# Reading an Interface: Binder Mutations Against a Ferric Uptake Regulator

The target is the ferric uptake regulation protein from a Verrucomicrobiota bacterium, a member of a family of iron-sensing gene regulators. The sequence used may be only one domain of it.

Target sequence: MIHCLQVMIRNTRQREALMRVIRESSRPLTPPEIYELARVHYPKLGLRTVYRHIRDLLDSREIMGIDYPGQPVRYEVVDHRGSRPHMICRECSKVFDLPVDEPAIVYPELRDFVIEGHEVIYFGRCRACVDRARRESSRPEGDSV

The binder is a 75-residue miniprotein with a five-stranded sheet and a helix.

Starting binder sequence: PRRPINMEIDPRGRIILRAPDGTRFRLEAIQPDRNDPEKGLLFLWIIIPGVEILVRFTMSADDARALAEVVARAR

Here is the predicted structure of the unmutated complex.
């Protein structure tokens, strides 16, 4: 009895910590990123435990998955106010929420299917990658002898 | 007065949807929505001169499955 209660309390605290990490992030996070951030506060946290809590949070609809082709799955808090467009950095592969409204798109007419909504996904370079590239191109040319 | 979107296969075997205004959509994927079992997702690249953007369209799971079957037969 006491051991079962102690496990339940530990699992609840771990779940709350993962939820805090995801909620406080400025961007959607992969499971390894969630794990690294959460283990700062819970060093004994295992990666398998992180995946289990993510599944539980998905089942309870507290988080949602960002699943784009060719990209690792990322997770963010379900926001009932609506979602923001995402940008994927081609250089570092991080996914960012853009502080803009979803652009309007006139849906194509399909004979046999109904489109119910859309999301535009931008691909580009994040500020950190752009700044790094500018520092590289702004270096004085040295003698190449 | 809009015309239907045509489905084509390009020389590399990729599925292309062409809108009446000349915009092309290149099929990237058709898959269930991880977040809603009643929905499906269609991922298309929007292709116009100088611009390629990935767009995720939402439809019913039944429509997504039916479209996936059409795409499979077209291969």
């Amino acid at each position: 009895m006491i051991h079962c209660l102690q496990v339940m309390i530990r699992n609840t605290r771990q779940r709350e910590a993962l939820m805090r990490v995801i909620r406080e992030s400025s961007r959607p996070l992969t499971p390894p990123e969630i794990y690294e951030l959460a283990r700062v506060h819970y060093p004994k946290l295992g990666l398998r435990t992180v995946y289990r809590h993510i599944r539980d949070l998905l089942d309870s609809r507290e988080i949602m998955g960002i699943d784009y082709p060719g990209q690792p799955v990322r997770y963010e808090v379900v926001d009932h106010r609506g979602s923001r467009p995402h940008m994927i950095c081609r250089e570092c592969s991080k996914v960012f929420d853009l502080p803009v409204d979803e652009p309007a798109i006139v849906y194509p007419e399909l004979r046999d299917f109904v489109i119910e909504g859309h999301e535009v996904i931008y691909f580009g370079r994040c500020r950190a990658c752009v700044d790094r590239a500018r520092r590289e191109s702004s270096r004085p040319e040295g003698d190449s002898v | 007065p809009r015309r239907p979107i045509n489905m084509e296969i390009d020389p590399r075997g990729r599925i292309i949807l062409r809108a009446p205004d000349g915009t092309r959509f290149r099929l990237e994927a058709i898959q269930p929505d991880r977040n809603d079992p009643e929905k499906g997702l269609l991922f298309l690249w929007i292709i116009i001169p100088g611009v390629e953007i990935l767009v995720r369209f939402t439809m019913s799971a039944d429509d997504a499955r039916a479209l996936a079957e059409v795409v499979a037969r077209a291969r």

All structures and all verdicts on binding here are computed from modelled interfaces, not measured.

The site on the target combines a strand, E116 to F123, with the loops around it. Target residues D67, Y68 and P69 form one patch, and I105 to I115 form another, rich in greasy side chains but also carrying charges. In the starting model, binder strand 5 pairs with the target strand backbone to backbone, while the binder's R34 and K39 face the target's acidic D67 and E116.

## Across the binder's sheet

The first mutant carries G40A, on binder strand 4. G40 has no steady contact with the target. Can G40A be regarded as beneficial for engagement of the target? Yes, it is predicted to be beneficial, by a plain margin. A40 touches nothing either, but nearby the binder's I5 moves from the target's P108 to F113, R18 pairs by backbone with E109, and A19 reaches V106, while R2 leaves E109. Alanine is less flexible than glycine, so it may steady the strand. G40A is carried forward.

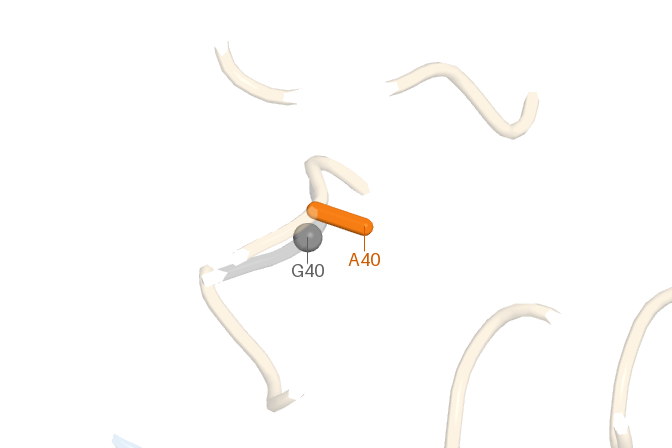
Close-up of G40A, with the old residue gray and the new one orange; target residues are blue in these views, but none is close enough to be drawn here. In every panel, a dashed line is a polar contact in that particular model; a bond that most other predictions lack is treated as absent in the text.

Next comes Q31R on strand 3, where Q31 only grazes the target's D67 and P69. Does Q31R strengthen, weaken or preserve binding? It preserves it, by this estimate. R31 forms a salt bridge with the target's D67 and rests on P69, and R34 gains G65, but the binder's A29 lets go of P69. The new charge pairing may be offset by that loss. The best design so far stays as it was.

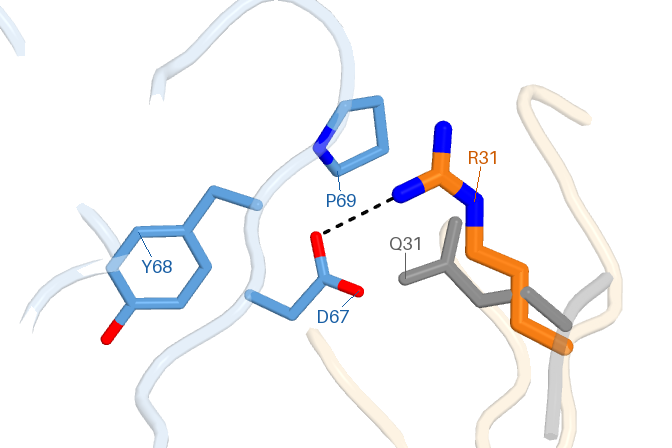
Close-up of Q31R with target residues D67, Y68 and P69.

L54 sits on strand 5, pairing by backbone with the target's I121 and lying against I121 and F123. Would L54Y hurt how this binder sticks to the target? Yes, it is predicted to hurt, plainly. Yet Y54 keeps all those contacts and adds P69, and the binder's R2 gains D112 and F113. The contacts do not explain the result; tyrosine's extra bulk may carry a cost they don't show. The mutation is dropped.

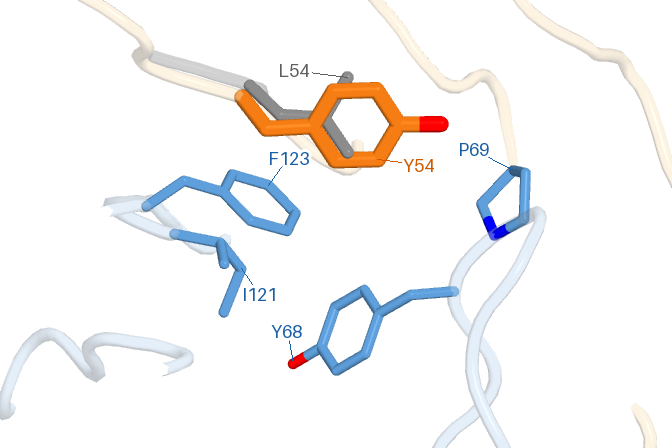
Close-up of L54Y with target residues Y68, P69, I121 and F123.

F43, on strand 4, lies against the target's Y68 and P69. Can F43L be regarded as beneficial? No, it is predicted to be detrimental, and by a large margin. L43 keeps only a faint touch on P69, and the binder's I5 loses L110 and F113. New contacts from E52, V55 and R56 don't make up for this. Leucine is smaller and not aromatic, which probably suits this patch less well. F43 stays.

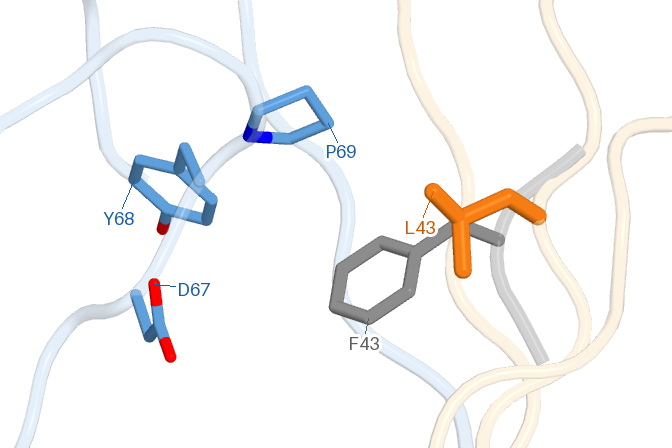
Close-up of F43L with target residues D67, Y68 and P69.

Now three mutations arrive together: F25I, E52K and L54I. F25 rests on the target's P108, E52 forms a salt bridge with R90, and L54 has the contacts described above. What is the best estimate for the trio: stronger, weaker or unchanged binding? Much weaker, by this estimate. The model finds no dependable placement, so new contacts can't be read. E52K does put a positive charge where a negative one faced the target's R90, but no single mutation can be blamed. None is kept.

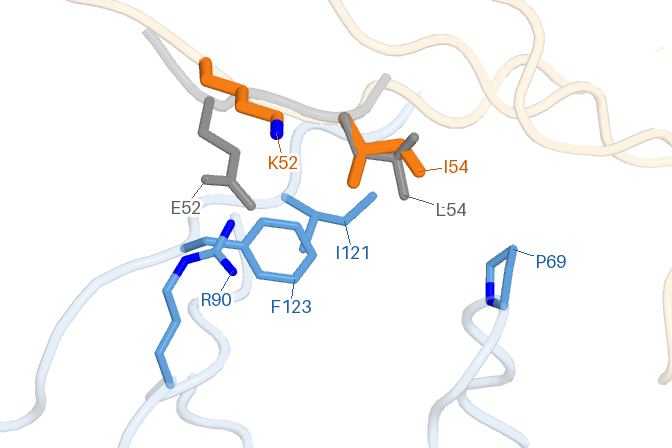
Close-up of L54I and E52K with target residues P69, R90, I121 and F123.

## Strand 2 and its neighbours

L17, on strand 2, lies at the fringe of the interface, just grazing the target's P108 and L110. Would L17F hurt binding? Yes, the prediction is that it hurts badly. F17 has no steady contact, and the binder's I5 loses its hold on the target's L110 and F113. Phenylalanine's larger ring may disturb the neighbourhood. The best design so far keeps L17.

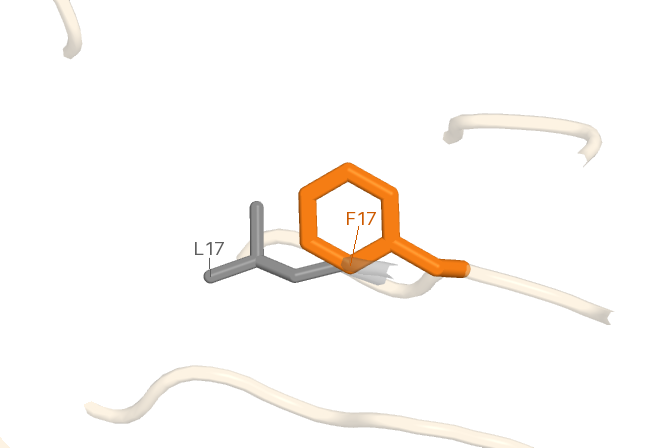
Close-up of L17F, the old binder laid onto the new pose; no target residue is close enough to be drawn.

The same position is tried with a charge instead. Can L17E be regarded as beneficial? No, it is predicted to be plainly detrimental, though less so than L17F. E17 has no steady contact; R18 loses its backbone pairing with the target's E109, and A19 and D21 lose V106. A charged side chain probably fits poorly where a greasy one sat. L17 remains.

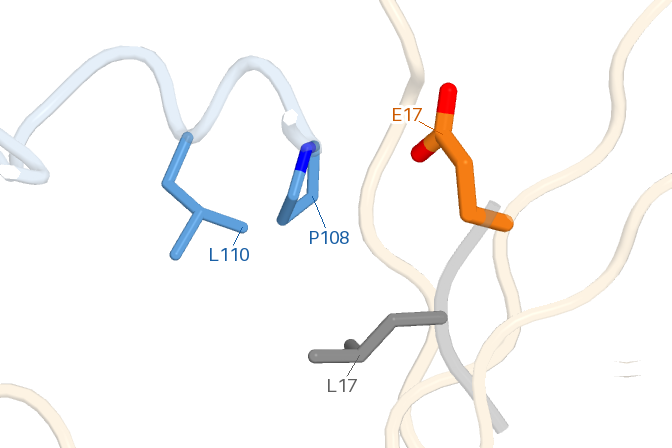
Close-up of L17E with target residues P108 and L110.

L42, on strand 4, has only a light touch on the target's L110. Does L42M strengthen, weaken or preserve binding? It weakens it greatly, by this estimate. No trustworthy pose emerges, so there are no contacts to compare. Methionine is also greasy, so polarity is not the issue; its more flexible shape may be. The mutation is discarded.

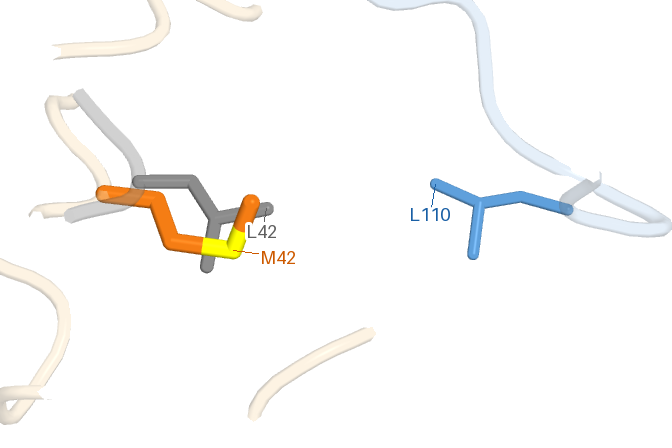
Close-up of L42M with target residue L110.

F57, on strand 5, touches five target residues: I105, Y107, P108, I115 and H118. Would F57W hurt? Yes, severely, according to the prediction. Yet W57 touches the same five, and the binder's L17 even gains L110. The contact list therefore offers no explanation; tryptophan's greater size may strain a pocket that phenylalanine already fills. F57 stays.

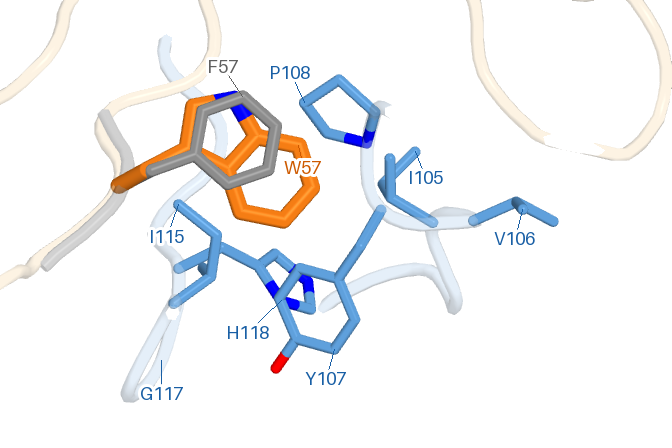
Close-up of F57W with target residues I105, V106, Y107, P108, I115, G117 and H118.

## Loop charges and the P108 contact

R34 sits in a binder loop, in a salt bridge with the target's D67 and against V73. Can R34P be regarded as beneficial? No, the model predicts it is strongly detrimental. The mutant has no reliable pose. Proline carries no charge to answer D67, a likely part of the loss. R34 is retained.

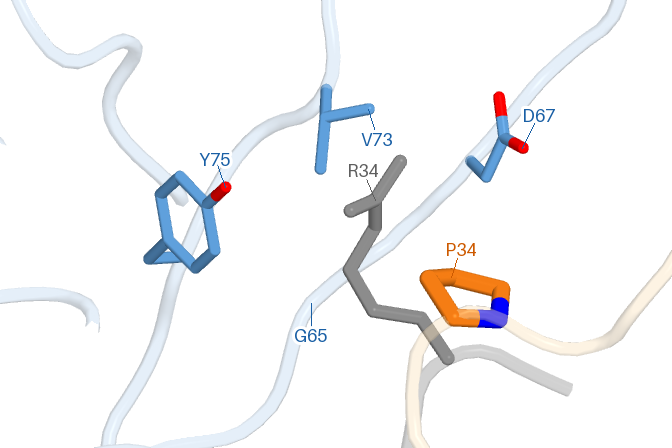
Close-up of R34P with target residues G65, D67, V73 and Y75.

F25 returns, now alone, as F25M. It sits on strand 3 against the target's P108. Is binding expected to strengthen, weaken or hold? It weakens sharply, by this estimate, and the modelled complex is too uncertain to show what M25 touches. Methionine is greasy but not aromatic, so the flat ring may be what P108 favors. The best design so far is unchanged.

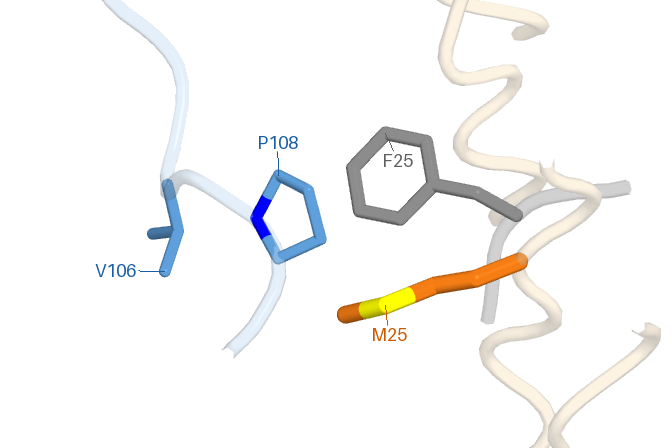
Close-up of F25M, the variant laid onto the earlier design's pose, with target residues V106 and P108.

Another trio follows: I5A, E38R and K39R. I5 lies against the target's L110 and F113, E38 touches nothing steadily, and K39 forms a salt bridge with E116. Would this combination hurt? Yes, it is predicted to hurt a great deal, and again the binder has no settled position. I5A removes greasy bulk, whereas K39R keeps its positive charge, but the trio cannot say which mutation matters. All three are set aside.

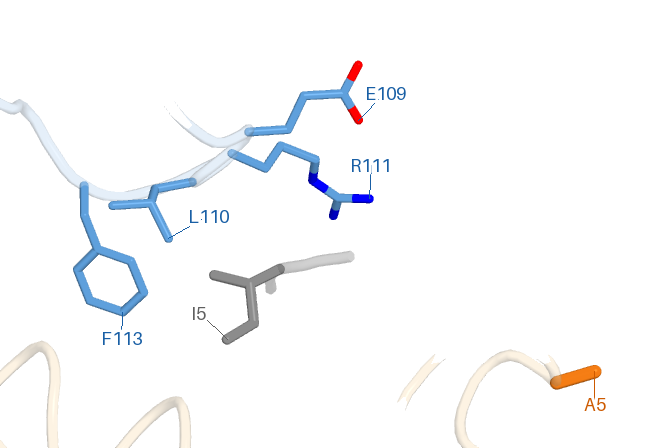
Close-up of I5A, the variant laid onto the earlier design's pose, with target residues E109, L110, R111 and F113.

## The helix

D63, on the binder's helix, rests on the target's F113, and its side chain hydrogen-bonds to the backbone of V114. Can D63P be regarded as beneficial? No, it is predicted to be detrimental, by a wide margin. The whole pose shifts. P63 has no steady contact, and I5, R18 and A19 lose theirs with the target's F113, E109 and V106; new contacts from R34, S60 and A61 don't compensate. Proline's side chain cannot replace that hydrogen bond, a probable factor. D63 is kept.

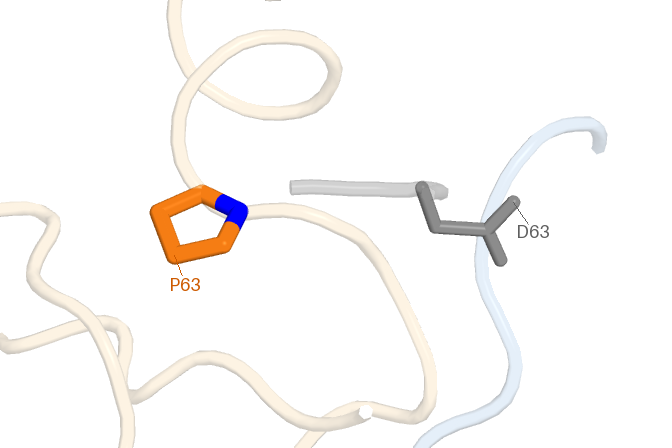
Close-up of D63P, the old binder laid onto the new pose; no target residue is close enough to be drawn.

Further along the helix, V70 has no steady contact with the target. Does V70E strengthen, weaken or preserve binding? It strengthens it, by this estimate, and plainly. E70 forms a salt bridge with the target's R111, and opposite charges are the likely reason. V70E joins G40A in the best design so far.

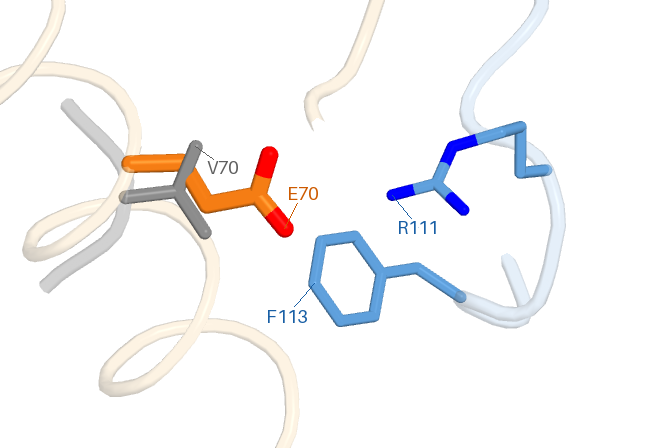
Close-up of V70E with target residues R111 and F113.

## Return to the sheet, and the first loop

The next mutant combines F25H, E28S and D63S. F25 lies against the target's P108 and E28 against P69, while D63 has the F113 and V114 contacts already described. Would the set hurt? Yes, it is predicted to hurt plainly. H25 keeps P108 and its side chain hydrogen-bonds to the backbone of V106. S28 only grazes P69, and S63 keeps F113 but not the bond to V114. The binder's E52 and V55 also lose F123 and I105. The lost contacts may outweigh the new bond, but the blame can't be divided. None is carried forward.

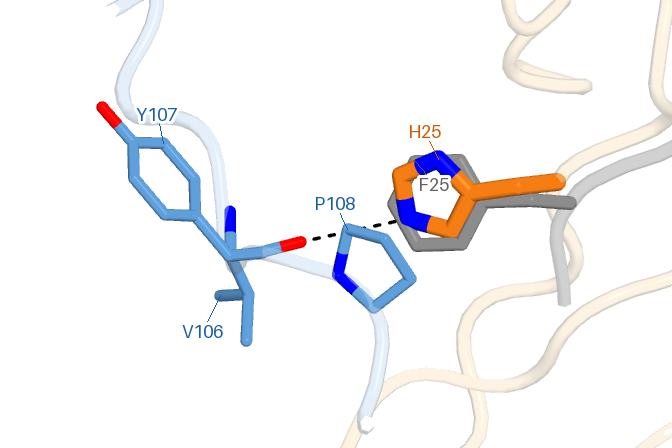
Close-up of F25H with target residues V106, Y107 and P108.

T58, on strand 5, pairs by backbone with the target's E116 and G117. Can T58S be regarded as beneficial? No, it is predicted to be plainly detrimental. S58 keeps both pairings; the only listed loss is the binder's V55 leaving I105. Serine is slightly smaller, but the contacts leave most of this result unexplained. T58 stays.

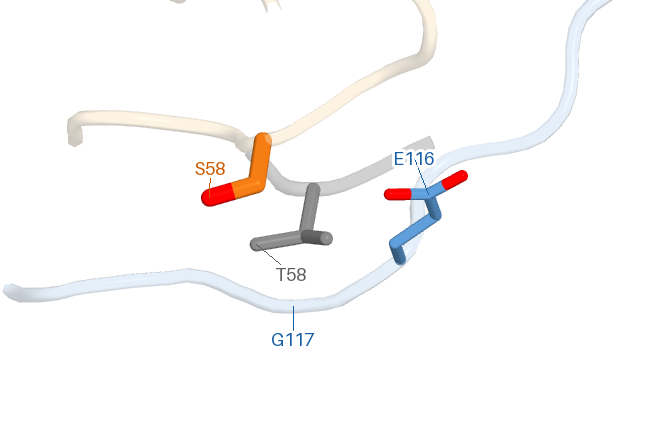
Close-up of T58S with target residues E116 and G117.

R3, in the first loop, hydrogen-bonds through its own backbone to the target's R111. Does R3D strengthen, weaken or preserve binding? It preserves it, by this estimate. D3 only grazes R111, and E52 loses F123. Since R3's bond came from its backbone, its side chain may have mattered little. The best design so far keeps R3.

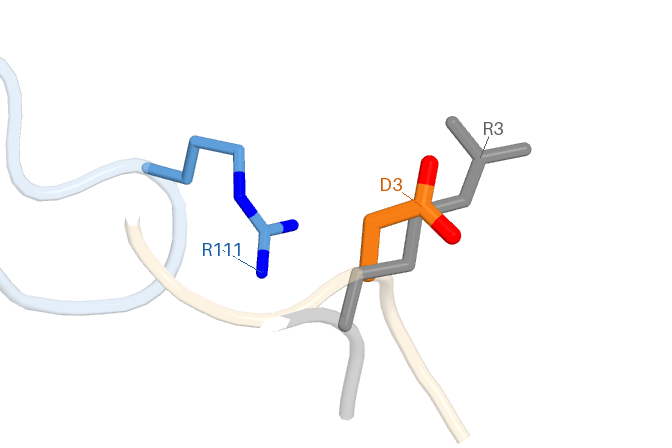
Close-up of R3D with target residue R111.

One more trio: Q31R, I53V and A64G. Q31 hydrogen-bonds to the backbone of the target's D67, I53 lies against Y122, and A64 touches nothing steadily. Would these mutations hurt? No, they should help, the prediction says, by a plain margin. R31 forms a salt bridge with D67 and rests on P69, V53 grazes V120 and I121, and G64 has no steady contact. The binder's A29, L54 and M59 lose P69, F123 and F113. The charge pairing may contribute, but Q31R alone made no clear difference earlier, so the gain belongs to the set. All three are carried forward.

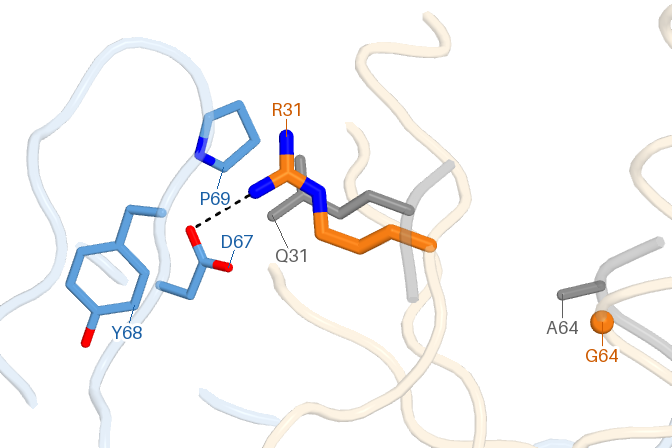
Close-up of Q31R and A64G with target residues D67, Y68 and P69.

## The finished binder

The overall best is this last mutant, with G40A, V70E, Q31R, I53V and A64G. It is predicted to bind far better than the starting design, with a confident modelled interface.

Final binder sequence: PRRPINMEIDPRGRIILRAPDGTRFRLEAIRPDRNDPEKALLFLWIIIPGVEVLVRFTMSADDGRALAEEVARAR

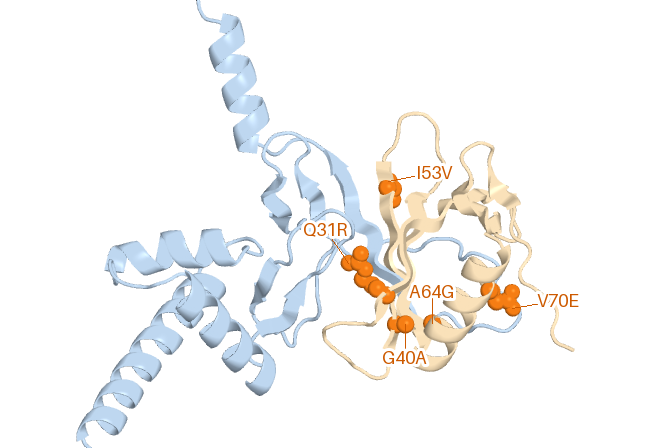
The whole final complex, target pale blue and binder pale orange, with side chains that differ from the start as orange spheres.

## What this target wants from a binder

The predictions favor aromatic side chains at two binder positions: F43 against the target's Y68 and P69, and F25 against P108. At F25, methionine alone fares far worse; isoleucine and histidine also fall short, but in company. F57 should stay phenylalanine, since even tryptophan does badly.

Charge should answer charge. R34 suits the target's D67, and E70 suits R111. R31 also pairs with D67, though its benefit is unproven on its own. K39 and E52 face E116 and R90, but were changed only within groups, so their worth is less certain.

Quiet positions matter too. The predictions favor leucine at 17, 42 and 54, threonine at 58, and alanine over glycine at 40. D63 is best kept for its hold on F113 and V114. Position 3 looks tolerant.

What to avoid is proline at 34 or 63, a larger or charged side chain at 17, and the assumption that keeping the same contacts keeps the binding: L54Y, F57W and T58S all argue against it.